The target is a STAS domain-containing protein from Gammaproteobacteria.

Target sequence: MSISSDLNNNALVIHIEEEFNFHCQAEFRQAYEEKIQSDTSGITIDFLRTRYIDSASLGMMLILREYVGKHCQAQENRIELVNCTRDVIEILRVTNFEKLFLLK

Starting minibinder sequence: QRYEELSEKQYEFALRVRRKIAERLAERLGEPNYPFGEYYDPENDLVWFFAPPDNPDEEYHKAFDEILLEVLKEEKAKEQ

Here is the predicted structure of the unmutated complex.
Amino acid sequence: MSISSDLNNNALVIHIEEEFNFHCQAEFRQAYEEKIQSDTSGITIDFLRTRYIDSASLGMMLILREYVGKHCQAQENRIELVNCTRDVIEILRVTNFEKLFLLK
Amino acid sequence: QRYEELSEKQYEFALRVRRKIAERLAERLGEPNYPFGEYYDPENDLVWFFAPPDNPDEEYHKAFDEILLEVLKEEKAKEQ
């Protein structure tokens, strides 16, 4: 129903909803802005429940990447994407988006 | 945008995709030059196209996403 996040041991995990689309902008931003601290050292986006993403949501991930690079010890080029479906992975690979994130 | 710093393969990809998106958006939404976002990172040889997240128009987002998926599938088929 909503995007949630957990910060444990300086690692933030953001849990995406069934659809990650332009409607999620405020929730996604809140999920990381409220919890990232200067000593946050790992960022993961969990797509376990996610069946659909749109182009706007990928743009929101780029904004997160910029935020991470400015605000914490986590490296923006090592943000992990986990539990992606085949369709999501295919989109990321065709566009070289996988070069900015770690597909796990 | 400043695609010239991309590899030749990504440069050609970016030009084809951008043109197809612009043409198909105009066709489906009835207006020329419909705006969309572009992300450019030559260090990683990457270009990406997206619907601006702050645009509230559901019809625009649906059209953009359908068009993007069509175009990406076409480009992927060429690589296979």

All structures and outcomes described here are computed predictions, and none rests on a binding measurement.

Y39F+L46V is predicted to be advantageous relative to the starting binder. On the binder's first strand, Phe39 keeps the tyrosine's contact with target Leu62 and adds Leu100, a nonpolar pair that may suit a ring without a hydroxyl. On the second strand, Val46 stays against target Leu100 and exchanges Asn96 for Lys99. This variant becomes the template, the design to which further mutations are made and compared.

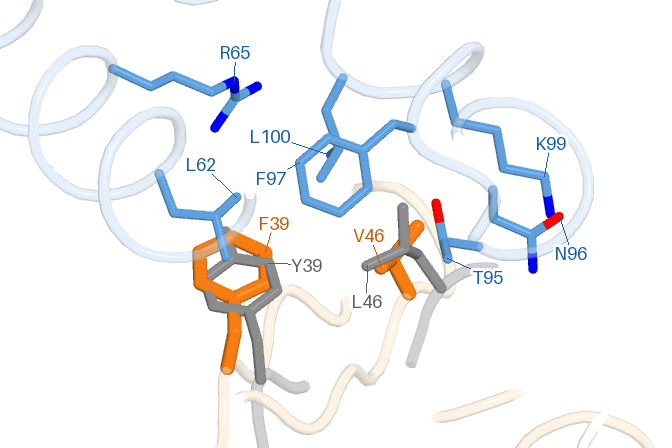
Y39F+L46V near target Leu62, Lys99 and Leu100, with old side chains in gray, new ones in orange and target residues in blue. Each close-up shows one of several predicted models, with close polar atoms joined by dashes; some don't hold up in repeat predictions, and the text doesn't count them.

F39K+P53W is disfavored by the calculation. Lys39 forms a salt bridge with target Glu66 but gives up Leu62 and Leu100, while Trp53, in a binder loop, trades target Ala56 and Met60 for Ile63. The pose shifts, and the new charge pair apparently fails to offset the lost packing. The template is unchanged.

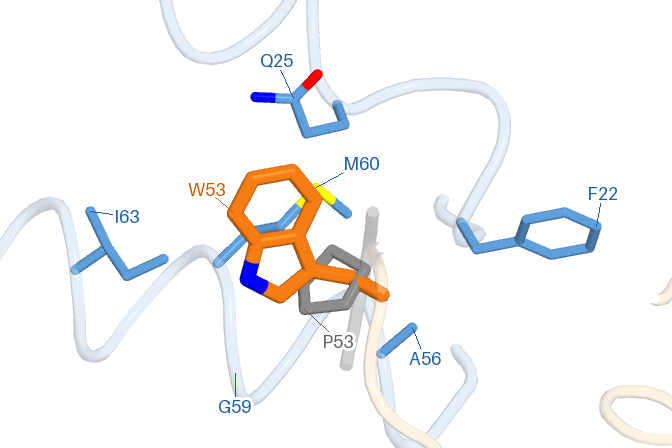
P53W with target Gln25, Ala56, Met60 and Ile63.

With W48F, the modelled interface improves greatly. The template's Trp48, on the second strand, contacts target Thr95 and Phe97; phenylalanine retains these and also reaches Leu58 and Leu62. The smaller ring probably fits this largely hydrophobic patch more closely, and it enters the template.

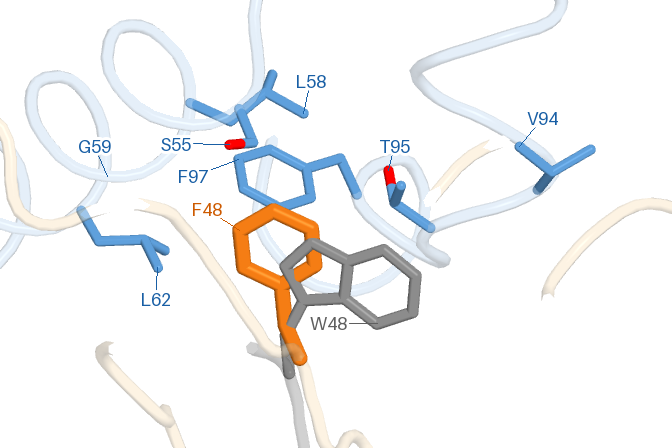
W48F among target Leu58, Leu62, Thr95 and Phe97.

Q10L+D41G+A51M+N55D is predicted to be severely damaging. Binder position 51 loses its backbone hydrogen bond to target Ser55, and binder Phe48 loses target Leu58. The other mutated sites had only marginal contacts, although glycine at 41 could loosen the first strand. The individual effects cannot be separated, and none of these mutations is kept.

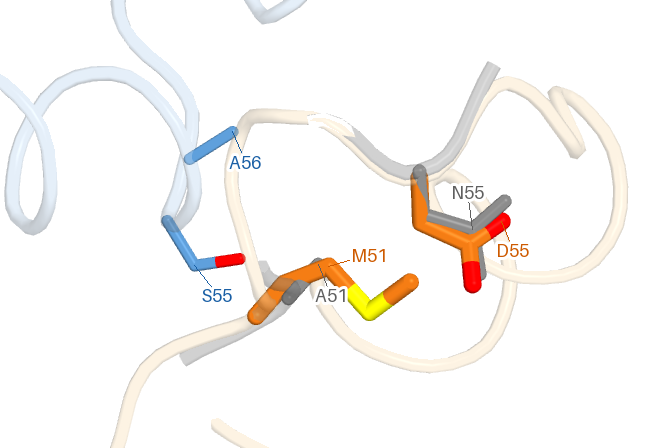
A51M+N55D with target Ser55 and Ala56.

The calculation strongly disfavors F39W+F64K. Trp39 holds target Leu62 but not Leu100. In the binder's second helix, Lys64 replaces aromatic packing against target Ser55 with a hydrogen bond, and the backbone bond from binder Ala51 to that serine disappears. A charged side chain may be a poor cover for this site. The template stands.

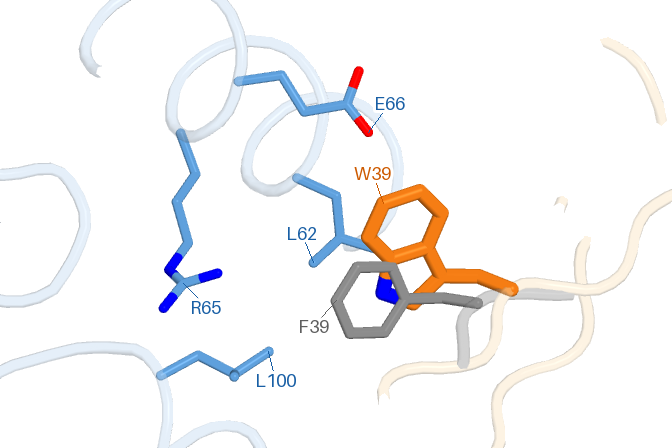
F39W beside target Leu62, Arg65, Glu66 and Leu100.

The modelled interface deteriorates with F50Y+E58K. Tyr50, on the second strand, keeps target Ser55 and Gly59 and adds Leu62. Lys58, in the second helix, still lies against target Phe22 but lacks the glutamate's hydrogen bond to target His23, a loss that may outweigh the added packing. Neither mutation is retained.

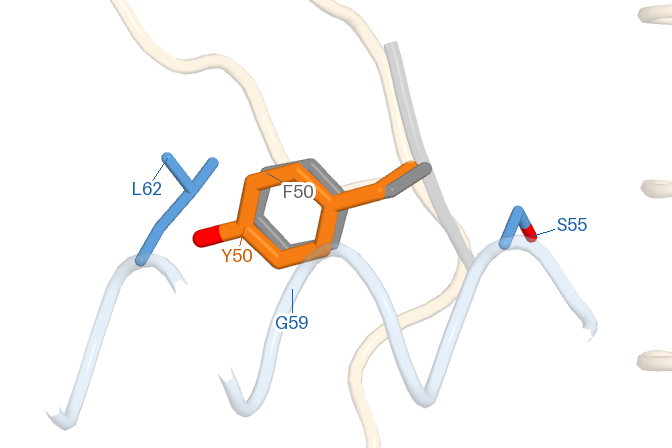
F50Y with target Ser55, Gly59 and Leu62.

N44E+F49L is predicted to be damaging and is set aside. Binder loop residue 44 touches target Leu100 as either asparagine or glutamate, and strand residue 49 loses only a glancing contact with target Ser55. The contacts do not explain the result.

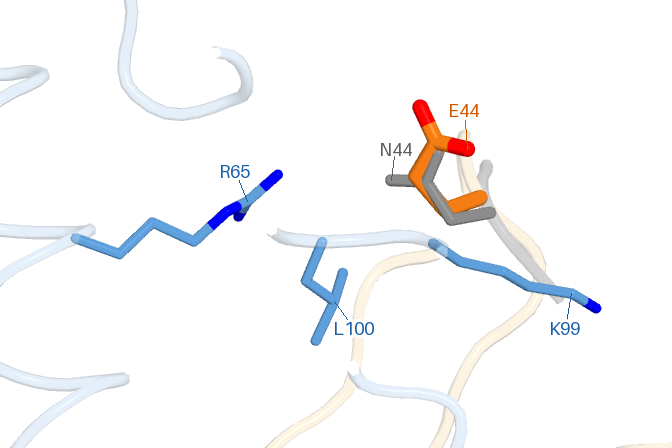
N44E near target Arg65, Lys99 and Leu100.

F39H+F64Y is disfavored by the calculation. The more polar His39 keeps target Leu62 but loses Leu100. Tyr64 rests on target Ser55 as phenylalanine did, yet binder Ala51 no longer makes its backbone hydrogen bond to the serine. Either loss could contribute, and the template remains as before.

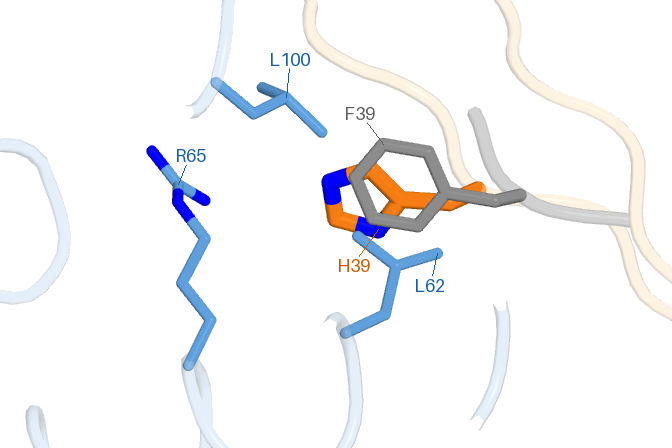
F39H beside target Leu62, Arg65 and Leu100.

D54H is predicted to be tolerated, with no clear change. This binder loop position only grazes target Gln25 with either side chain, which may be why its charge matters little. The template keeps Asp54.

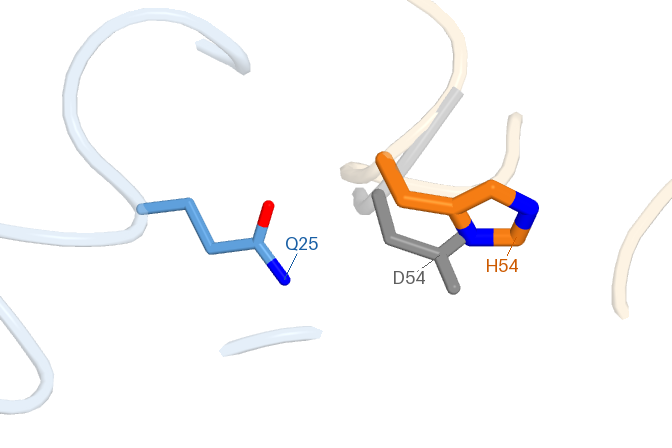
D54H with target Gln25.

F39W+P56K is favored by the calculation and becomes the template. Here Trp39 preserves contact with both target Leu62 and Leu100. In the binder loop, Pro56 only brushed target Phe22, whereas Lys56 lies against it and hydrogen-bonds to target Gln25. Since F39W also appeared in F39W+F64K, Lys64 is the likelier cause of that earlier setback, though the tryptophan is never tested alone.

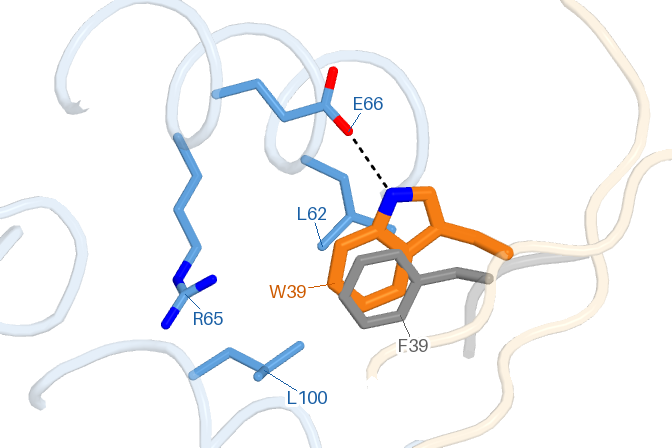
F39W with target Leu62, Arg65, Glu66 and Leu100.

With W39F+D41S+A51P+D65H, the modelled interface improves. In the second helix, His65 keeps the aspartate's hydrogen bonds to target Ser55, adds contact with target Ile91 and removes a negative charge beside target Asp54, plausibly relieving repulsion. Pro51 exchanges a backbone hydrogen bond for packing against target Ser55 and Ala56. Ser41 forfeits a salt bridge to target Arg65, while Phe39 still spans target Leu62 and Leu100. All four mutations pass into the template, their separate contributions unresolved.

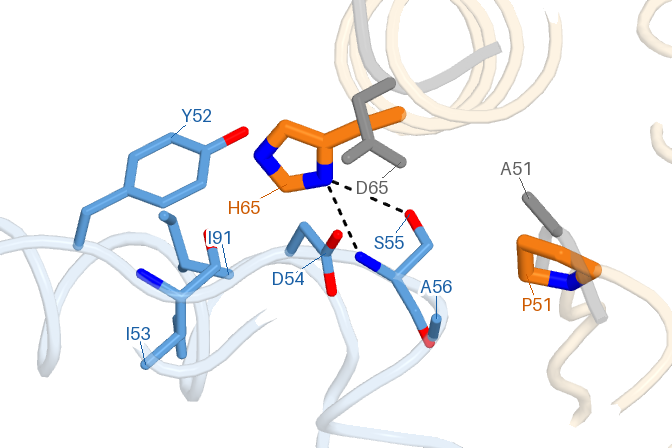
A51P+D65H around target Asp54, Ser55, Ala56 and Ile91.

N55I is predicted to be damaging and is not adopted. Either side chain at this binder loop position merely skims target Phe22, so direct contacts offer no explanation. Among small changes elsewhere, binder His65 loses target Ile91, which hints at an indirect effect.

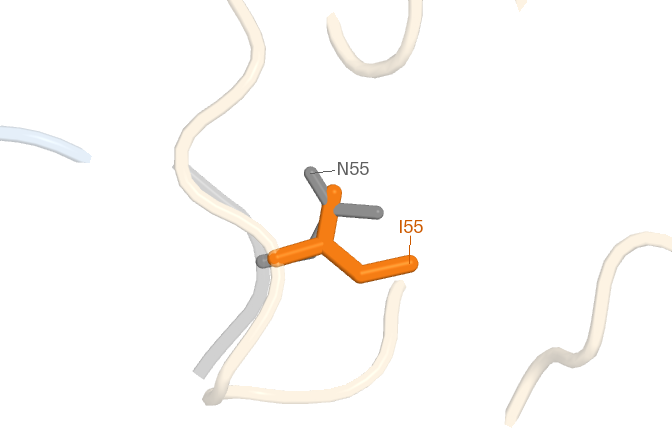
N55I, with no target residue close enough to be drawn.

H65V is strongly disfavored by the calculation. The variant cannot be placed reliably on the target, so its contacts are unknown. Valine cannot reproduce the histidine's side-chain hydrogen bonding, suggesting that the link to target Ser55 helps to anchor the binder. His65 stays in the template.

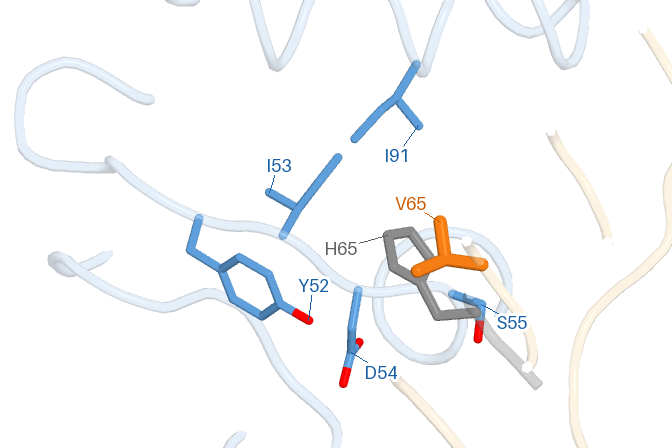
H65V with target Tyr52, Asp54, Ser55 and Ile91.

With F48L+K56Y+H65A+L68Y, the modelled interface deteriorates sharply. Leu48 no longer reaches target Leu58, and Ala65 loses the hydrogen bonds to target Ser55 along with the contact to Ile91. Tyr56 finds no stable partner, while Tyr68, in the second helix, settles against target Ser55. The losses at binder positions 48 and 65 are the likeliest causes, given the single mutations there. The variant is discarded.

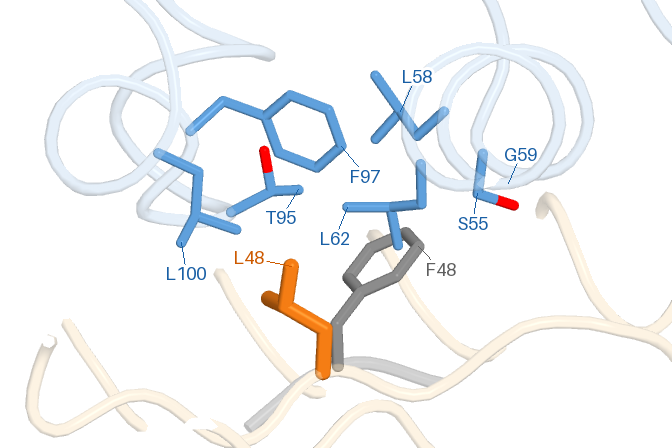
F48L among target Leu58, Leu62, Thr95 and Phe97.

The calculation is essentially neutral toward E31P+E58P, and the template is unchanged. Binder loop residue 31 has no lasting target contact before or after. Pro58 stays against target Phe22 without the hydrogen bond to His23. That bond thus looks dispensable here, and its loss alone may not account for the F50Y+E58K result.

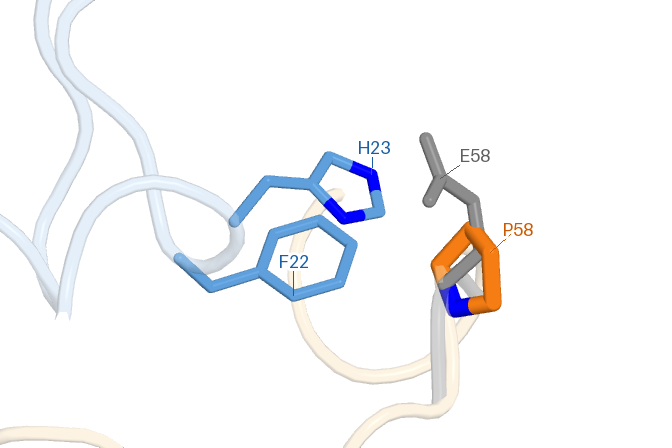
E58P beside target Phe22 and His23.

Y40F+L69I is predicted to be tolerated but brings no clear gain and is not carried forward. Strand residue 40 does not engage the target in either form. In the second helix, Ile69 only brushes target Ile91, against which leucine rested. Gains and losses elsewhere, including a new backbone hydrogen bond from binder Asp45 to target Asn96, may cancel out.

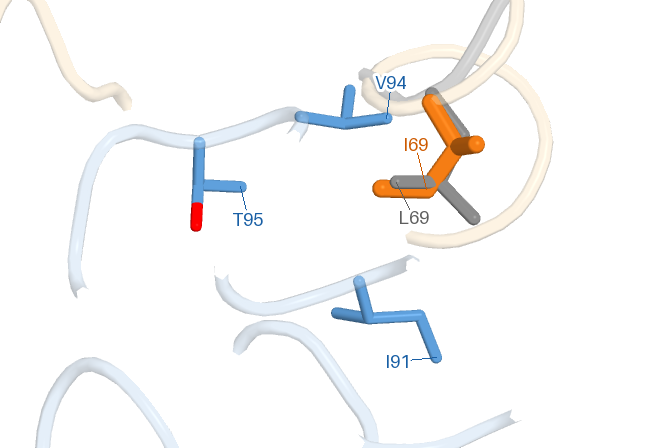
L69I near target Ile91, Val94 and Thr95.

P53I+N55A+K56N+H65D is disfavored by the calculation. Ile53 gains target Ile63, while binder residues 55 and 56 remain at the fringe of target Phe22. Asp65 hydrogen-bonds to target Tyr52 and Ser55, but it returns a negative charge beside target Asp54, and both it and binder Leu69 lose target Ile91. This is consistent with a preference for histidine, although the loop mutations may contribute. The template is retained.

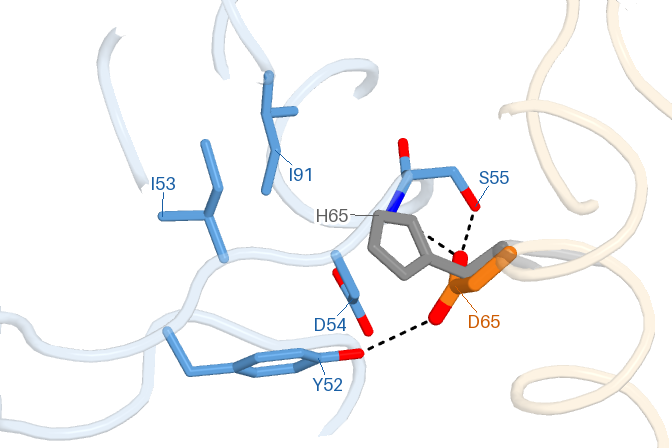
H65D with target Tyr52, Asp54, Ser55 and Ile91.

The best design overall is the template established by W39F+D41S+A51P+D65H. It differs from the starting binder by Y39F+D41S+L46V+W48F+A51P+P56K+D65H, is strongly favored over it by the calculation, and has a confidently modelled interface.

Final sequence: QRYEELSEKQYEFALRVRRKIAERLAERLGEPNYPFGEFYSPENDVVFFFPPPDNKDEEYHKAFHEILLEVLKEEKAKEQ

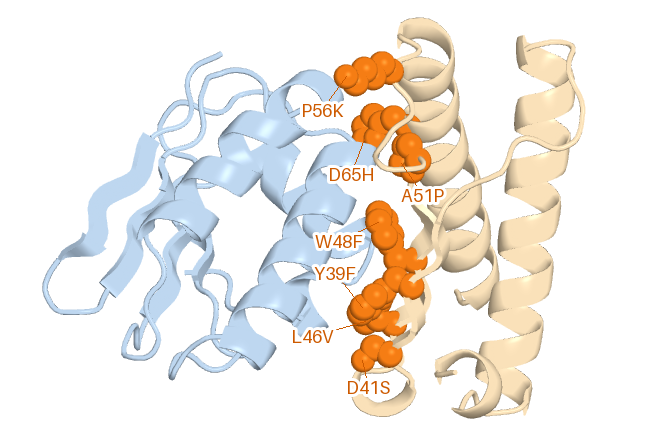
The final complex, with the target in pale blue, the binder in pale orange and side chains that differ from the start as orange spheres.

The predictions favor a binder whose strands cover the target's hydrophobic patch of Leu58, Leu62, Phe97 and Leu100. The clearest preference is for phenylalanine over tryptophan at binder position 48. Position 39 suits phenylalanine or tryptophan reaching both target Leu62 and Leu100, with binder Val46 also against Leu100.

Around target Ser55, the calculation favors close packing from binder Pro51 and Phe64, together with a hydrogen-bonding residue at 65, preferably histidine, which avoids a like charge next to target Asp54. The rest of the binder's second helix extends the interface: Glu58 and His61 meet target Phe22, while Leu69 and Leu72 supply nonpolar contact with target Ile91, Val94 and Thr95.

Single mutations argue against valine at binder position 65 and isoleucine at 55. With less certainty, because they appear only in combinations, the predictions also discourage lysine or histidine at 39, leucine at 48, lysine at 64 and alanine at 65.